Side-chain changes in a nanobody designed against an FMN-dependent dehydrogenase

The binder covers a largely nonpolar surface on an FMN-dependent dehydrogenase from Microbacteriaceae, formed by strands, part of a helix and adjoining loops. It is a nanobody (VHH) of 123 residues, whose binding loops are CDR1, CDR2 and CDR3. All structures and effects on binding described here are computed rather than measured.

Target sequence: MPSYRITLSPGALRQGASPERVIPTMTDAAAELVTVEASDVQLVRGTPRIVVRFTADDDELAEQVAAHAASVAATVVEVGGWFVTRRDRGRWKRIA

Starting design: EVQLVESGGGLVQPGGSLTLSCAASGFTFSGRNMAWYRQAPGKKRELVAGIIVFGMTDYMDSVKGRFTISRDNAKNSVYLQMNSLRAEDTAVYYCATVRDLGRGFDERKMELWGQGTLVTVSS

The predicted pose of the binder on its target:
């Protein structure tokens, strides 16, 4: 099964939300649909991004997982945008 | 009133140590990325160190291994531990913050700045 990543740009925390809930909320949402391999915060071109890595059968499911995880993350943090990449011969290739 | 207040600056000899503090007043900074900048006379203000809400830190190359940024959310404070100080570290040090968690430490995107604390490294 291919490996995928959702990369999400967080904005400000929603009123009443705790910063420690952001990553678990997004990760748990993805885990409802697929096996999550890892979650972390990375600096992408010097800016913080939340990254969730998972396996899925195809790009279509991966996009559905990413849209769902982003939607649930939006309940705790503003979402500036997100995209999905697939592991392809040692590189991450954007698919959506 | 919403503000950041730096303290702990002073005169120190080369090789010495100093701890800067930055206290938030009128807001809670636990949901924010925090950074230290410095400006030496006649030079542009530059990022020294940053700490994001998720715990990752970043440092300018010349201070790596000598300076440590940390935060204490219970005290609404961020700290800069400065060790092995050099004359080139002489500057006014500023604390700054931004609400958007996806911002890096771009000086132009910072929303709130402290008034600064002077650090002088001289024999």
């Amino acid at each position: 099964m291919p490996s995928y990543r959702i990369t999400l740009s967080p904005g400000a925390l929603r009123q009443g939300a705790s910063p420690e809930r952001v990553i678990p909320t997004m990760t748990d949402a993805a885990a409802e649909l697929v096996t999550v391999e890892a979650s972390d915060v990375q600096l992408v071109r010097g800016t913080p991004r939340i990254v969730v890595r998972f396996t899925a059968d195809d790009d279509e499911l991966a996009e559905q997982v990413a849209a769902h995880a982003a939607s649930v993350a939006a309940t705790v943090v503003e979402v500036g945008g997100w995209f999905v990449t697939r592991r392809d011969r040692g590189r991450w290739k954007r698919i959506a | 009133e919403v503000q950041l207040v730096e303290s702990g600056g002073g005169l120190v000899q080369p090789g010495g140590s100093l701890t800067l503090s930055c206290a938030a007043s009128g807001f809670t900074f636990s949901g924010r990325n925090m950074a230290w900048y410095r400006q030496a006379p006649g030079k542009k203000r530059e990022l020294v160190a940053g700490i994001i809400v998720f715990g990752m830190t970043d440092y300018m190359d010349s201070v790596k291994g000598r300076f440590t940024i940390s935060r204490d959310n219970a005290k609404n404070s961020v700290y800069l531990q400065m060790n092995s100080l050099r004359a080139e570290d002489t500057a006014v040090y500023y604390c700054a913050t931004v609400r958007d968690l996806g911002r890096g430490f771009d000086e132009r995107k910072m929303e709130l700045w402290g008034q600064g604390t002077l650090v002088t490294v001289s024999s």

Numbering runs sequentially along each chain, not by an antibody scheme, and residues belong to the binder unless marked as the target's. At the start, CDR2 lays I52 against target P48, V53 against target P19, F54 against target V22, V41 and I50, and M56 against target V41 and L43. In CDR3, D100 rests on target G11, and L101 on target P10, G11 and L13. The backbones of L101 and G102 hydrogen-bond to those of target G11 and P10, respectively. Each trial mutates the best design so far, called the working design, and is compared with it.

Trial 1. The mutation V53->P replaces a CDR2 valine that rests on P19 in the target's helix. Relative to the working design, it is predicted to strengthen the association, and it is carried forward. The proline still meets target P19, while I52 gains target L43 and L101 loses target L13. Proline's ring restricts the backbone, so it may hold CDR2 in a shape that suits this surface.

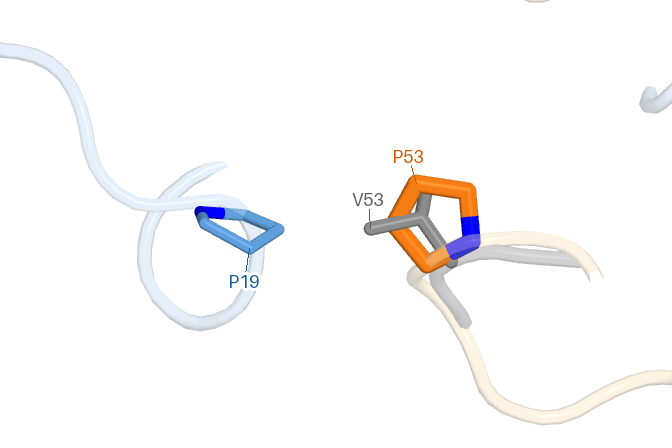
V53->P beside target P19, with the old side chain in gray, the new one in orange and the target in blue. Here and below, any dashes link polar atoms that lie close in one sampled model; a bond that most other predictions lack is treated as absent in the text.

Trial 2. G104->N puts an amide side chain on a CDR3 glycine that only grazes target G46 and T47. The modelled complex binds much less tightly than that of the working design, so glycine stays. The variant cannot be placed reliably on the target. The loop may need glycine's small size or its access to unusual backbone angles.

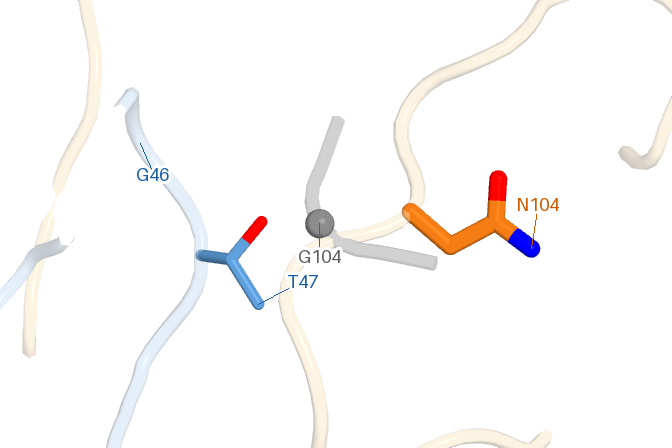
G104->N, shown with target G46 and T47.

Trial 3. R99->A and R103->D remove positive charge from CDR3, where R99 brushes target G11 and A12 and R103 has no lasting partner. The variant is expected to gain affinity, and both mutations are kept. A99 retains the same light touch, and D103 just reaches target T47. Elsewhere, F54 and L101 settle against target P48, and M56 against target Q42. The loops may seat better, but neither mutation can be credited alone.

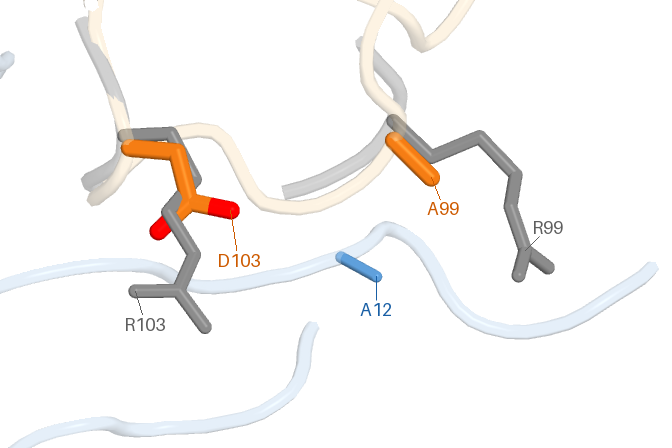
R99->A and R103->D, shown with target A12.

Trial 4. A99->W places a large aromatic side chain where alanine lightly touches target G11 and A12. It is predicted to weaken the association greatly, and the working design keeps A99. No dependable bound structure emerges. Since the long, flexible arginine fits here in earlier designs, the likely trouble is tryptophan's rigid breadth.

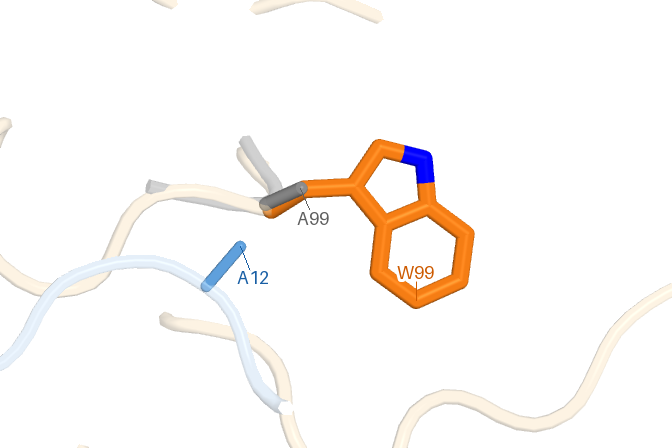
A99->W, shown with target A12.

Trial 5. G31->F adds a ring in CDR1, where glycine skims target L13 and P19, and F105->S removes a CDR3 ring that skims target G46. The computed complex is much less tightly bound, and both mutations are dropped. How the variant sits is uncertain. Crowding at position 31 and lost support for CDR3 at position 105 are both plausible, and this trial cannot separate them.

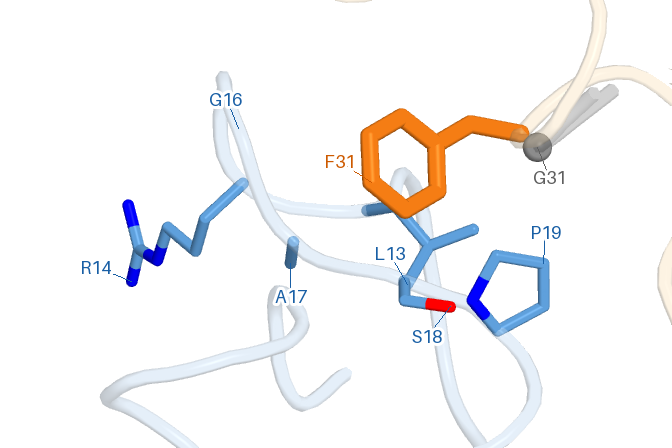
G31->F, with the variant laid onto the earlier design's pose near target L13, R14 and G16 to P19.

Trial 6. D100->T and G102->D alter the CDR3 segment that runs along a target strand, with D100 against target G11 and G102 hydrogen-bonded to the backbone of target P10. The variant is expected to lose much affinity and is set aside. T100 still meets target G11, and D102 keeps the backbone bond while also pressing on target P10. However, F54 and L101 both leave target P48. The pair may shift the binder enough to loosen nonpolar packing nearby.

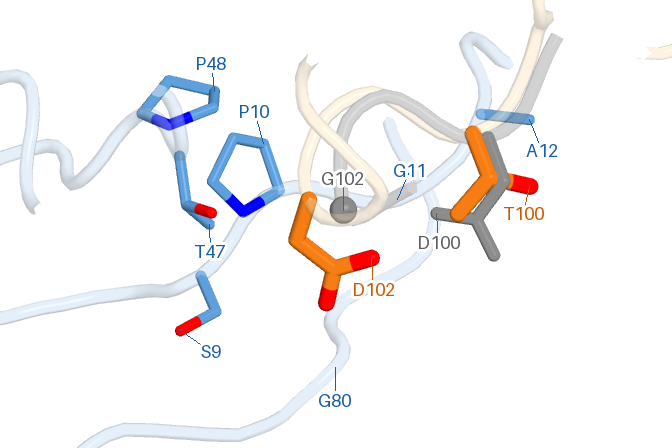
G102->D and D100->T among target residues including S9 to A12, T47 and P48.

Trial 7. P53->V returns valine to the CDR2 position where proline lies against target P19. The predicted association is far weaker than the working design's, so proline remains. Valine also reaches target P19, but L101 loses target P48. As in trial 1, the local contact does not distinguish the two residues, which suggests that proline acts through loop shape.

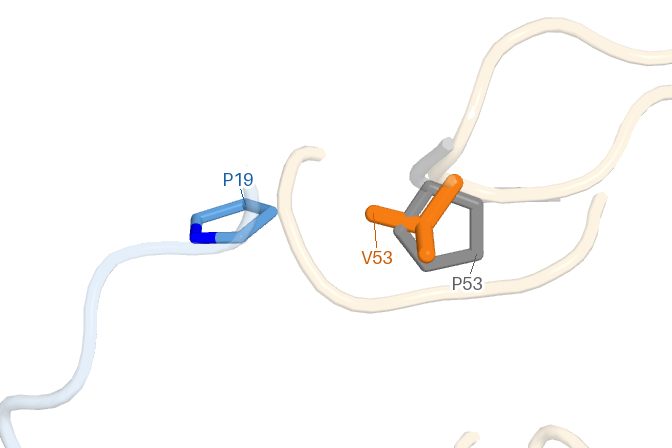
P53->V, shown with target P19.

Trial 8. F54->L puts a smaller, aliphatic side chain in place of the CDR2 ring that lies among target V22, V41, P48 and I50. The modelled complex binds less tightly, and the mutation is not kept. Leucine holds target V22, V41 and I50 but misses target P48. I52 also loses target L43, and L101 loses target P48. Leucine probably has suitable chemistry but too little volume for this hydrophobic patch.

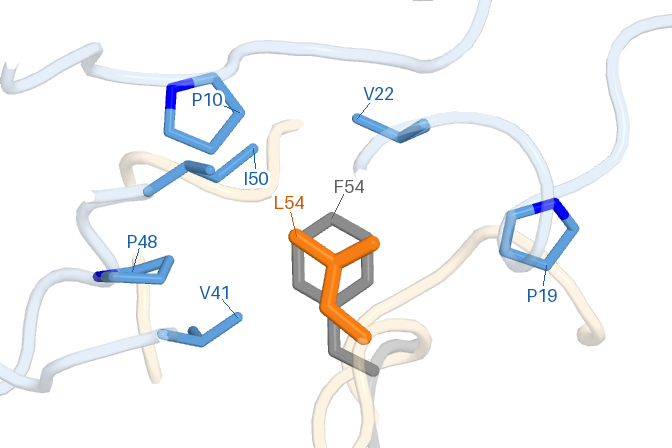
F54->L among target P10, P19, V22, V41, P48 and I50.

Trial 9. I52->L and T57->L in CDR2 accompany L101->W in CDR3. Beforehand, I52 lies on target L43 and P48, T57 grazes target L43, and L101 contacts target P10, G11 and P48. A large loss of affinity is predicted, and the working design stands. L52 retains only target P48, and L57 finds no stable partner. W101 keeps its backbone bond and its contact with target P10 and G11, but trades target P48 for target L13, P19 and V22. Meanwhile F54 loses target V22 and I50. The tryptophan may compete with F54 for space, although the other mutations could share responsibility.

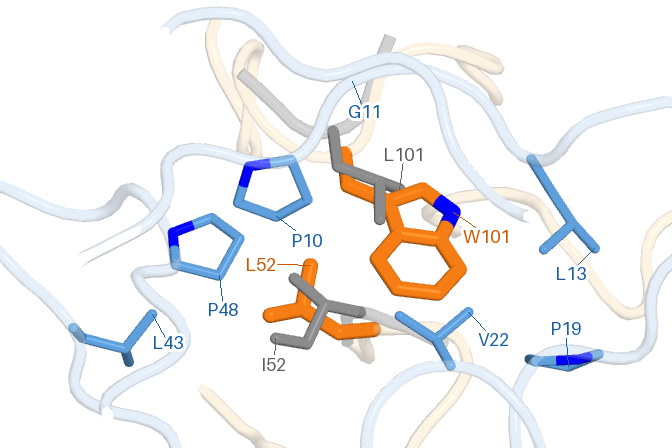
L101->W and I52->L with target P10, G11, L13, P19, V22, L43 and P48.

Trial 10. P53->Y changes the CDR2 residue on target P19, while A99->V and D100->N change CDR3, where A99 brushes target G11 and A12 and D100 rests on target G11. Together they greatly weaken the computed association, and none is kept. No trustworthy arrangement is found, so contacts cannot explain the result. Losing the proline is a plausible contributor, given trial 7.

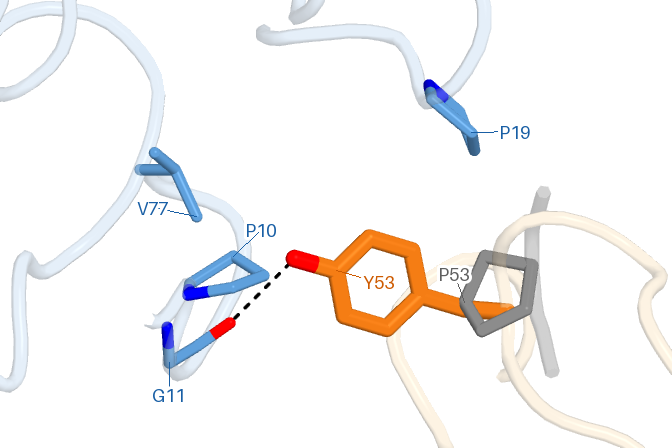
P53->Y, shown with target P10, G11, P19 and V77.

Trial 11. P53->L, G102->T and G104->N replace the proline on target P19, the glycine bonded to target P10 and the glycine beside target G46 and T47. The complex is predicted to bind far less tightly, and the working design is unchanged. The variant's placement is unresolved. G104->N is unfavorable alone in trial 2 and may suffice here, so little can be inferred about the other mutations.

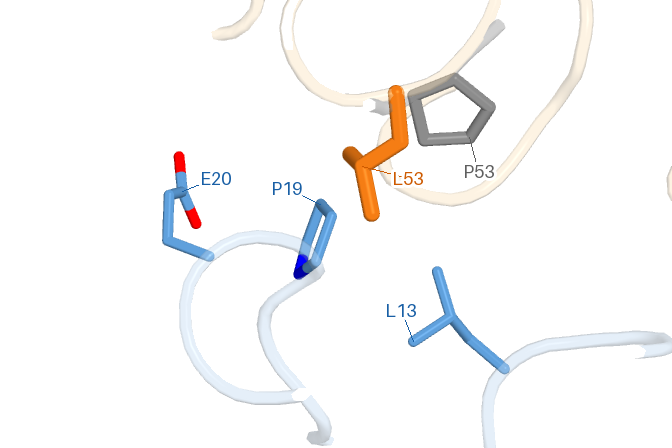
P53->L, with the variant superimposed on the earlier design's pose near target L13, P19 and E20.

Trial 12. F54->W enlarges the CDR2 ring that contacts target V22, V41, P48 and I50. The variant is expected to gain affinity and becomes the working design. W54 lies against target P19, V22 and V41 and hydrogen-bonds to the backbone of target P19. In this model the ring gives up target P48 and I50, and I52 also leaves target P48. Tryptophan offers a broad nonpolar face and a ring NH that can donate a hydrogen bond. Phenylalanine and leucine have no such donor, which may help explain the preference.

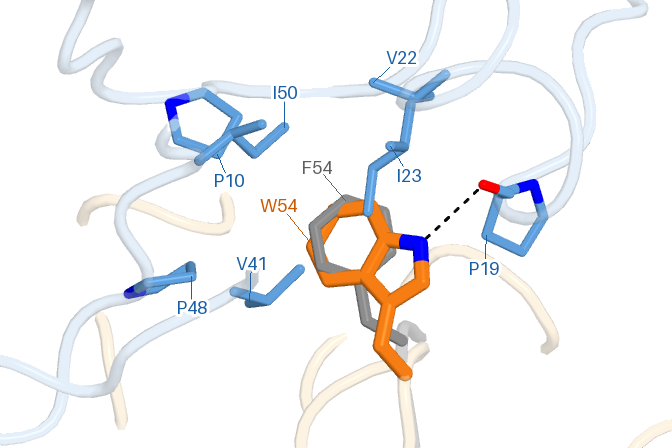
F54->W among target P10, P19, V22, I23, V41, P48 and I50.

Trial 13. D100->F replaces a CDR3 aspartate that rests on target G11, close to the like charge of target E78, and G104->T replaces the glycine that skims target G46 and T47. The pair is predicted to weaken the association sharply and is discarded. There is no reliable model of its contacts. Any relief of charge repulsion appears to be outweighed, perhaps by bulk at position 100 or by the loss of glycine at 104.

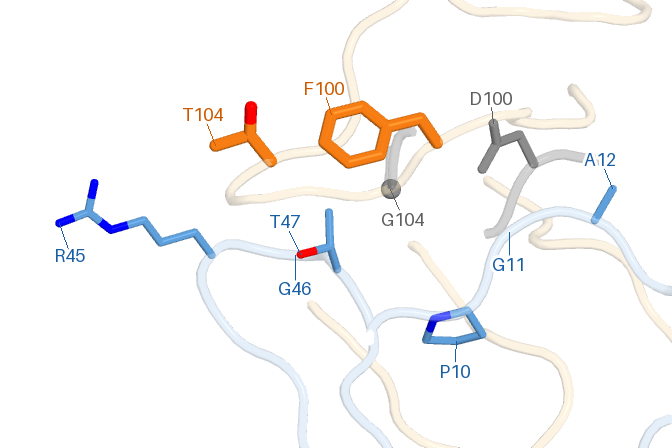
D100->F and G104->T, laid onto the earlier design's pose near target P10 to A12 and R45 to T47.

Trial 14. G104->R and F105->R place adjacent arginines in CDR3, where G104 lightly touches target G46 and T47 and F105 just reaches target G46. The modelled complex binds much less tightly, and neither mutation is retained. The bound geometry is uncertain. The result again fits a need for glycine at 104, though the added charge or the missing ring may also matter.

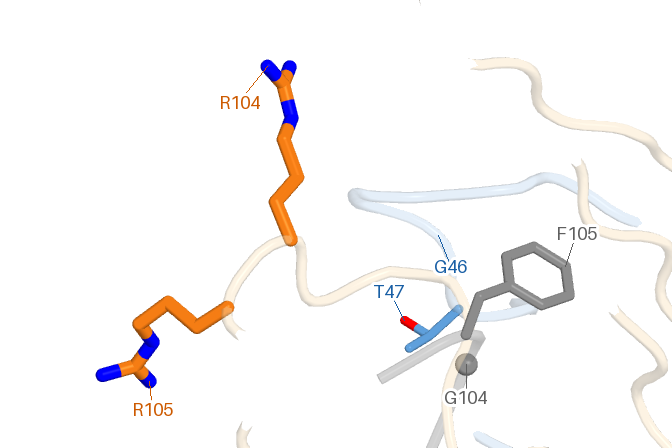
G104->R and F105->R, superimposed on the earlier design's pose beside target G46 and T47.

Trial 15. S30->Y, M56->L and D103->R change CDR1, CDR2 and CDR3, respectively. S30 grazes target P19, M56 lies along target V41, Q42 and L43, and D103 brushes target T47. The variant is expected to gain affinity, and all three mutations are carried forward. Y30 presses on target P19 and hydrogen-bonds to target E20. L56 and R103 keep the contacts of their predecessors, while L101 loses target P48. Tyrosine's ring and hydroxyl suit a proline next to a glutamate and may explain the gain, but no variant isolates that mutation.

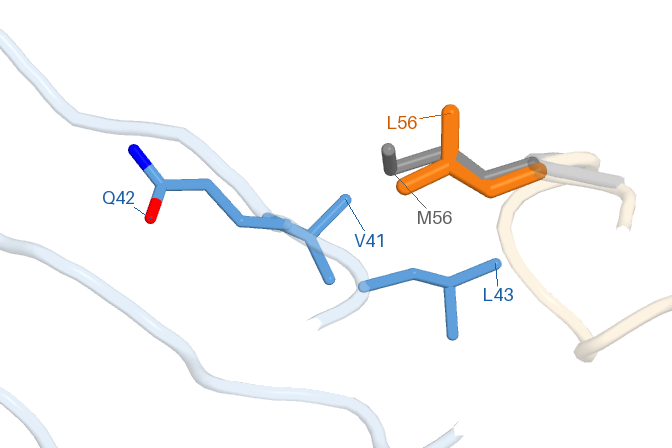
M56->L, shown with target V41, Q42 and L43.

Trial 16. P53->V, W54->M and L101->D change nonpolar residues in CDR2 and CDR3. P53 meets target P19, and W54 now contacts target P10, P19, V22, V41 and I50, with its hydrogen bond intact. L101 covers target P10 and G11 and bonds to the latter's backbone. The predicted association is far weaker, and the working design stays as it is. No convincing bound structure is obtained. Plausible causes include a looser CDR2, the missing tryptophan ring and a carboxylate facing nonpolar surface.

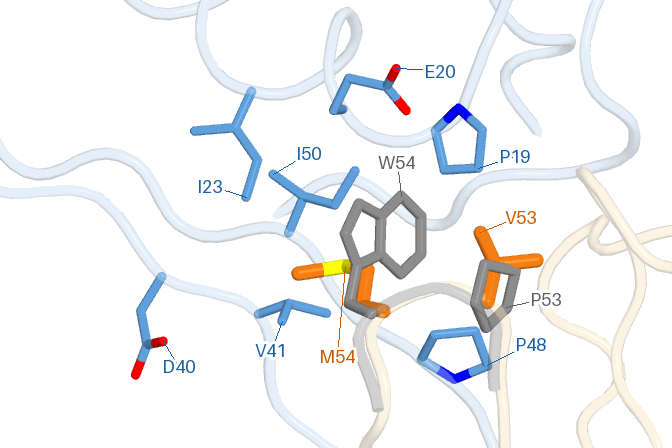
W54->M and P53->V, laid onto the earlier design's pose near target residues including P19, I23, V41, P48 and I50.

The best design overall is that of trial 15. It differs from the start by S30->Y, V53->P, F54->W, M56->L and R99->A, with position 103 back at arginine. It is predicted to bind far better than the starting design, and its interface is modelled with confidence.

Final design: EVQLVESGGGLVQPGGSLTLSCAASGFTFYGRNMAWYRQAPGKKRELVAGIIPWGLTDYMDSVKGRFTISRDNAKNSVYLQMNSLRAEDTAVYYCATVADLGRGFDERKMELWGQGTLVTVSS

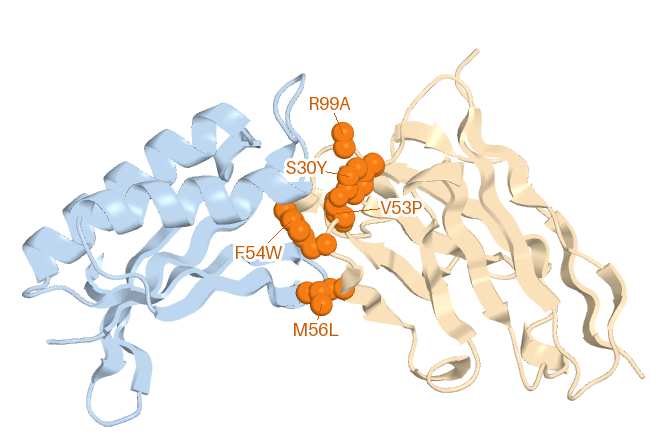
The whole final complex, with the target in pale blue, the binder in pale orange and the side chains that differ from the start as orange spheres.

The predictions favor a nonpolar CDR2 spanning the target's helix and strands. Proline is preferred to valine at position 53, against target P19. Position 54 does best with a large aromatic side chain that can donate a hydrogen bond, with tryptophan ranking above phenylalanine and phenylalanine above leucine. I52 and L56 cover the target strand from V41 to L43. In CDR1, Y30 extends the interface to target E20, although its separate contribution is untested.

In CDR3, the predictions favor keeping D100, the medium-sized hydrophobic L101 and G102 along target P10 and G11, where the two backbones pair. Variants that alter this segment all fare poorly, though each carries several mutations. Position 103 accepts either charge in the combinations tried. The clearest changes to avoid are removing the proline at 53, shrinking the side chain at 54, placing a broad ring at 99 and replacing the glycine at 104.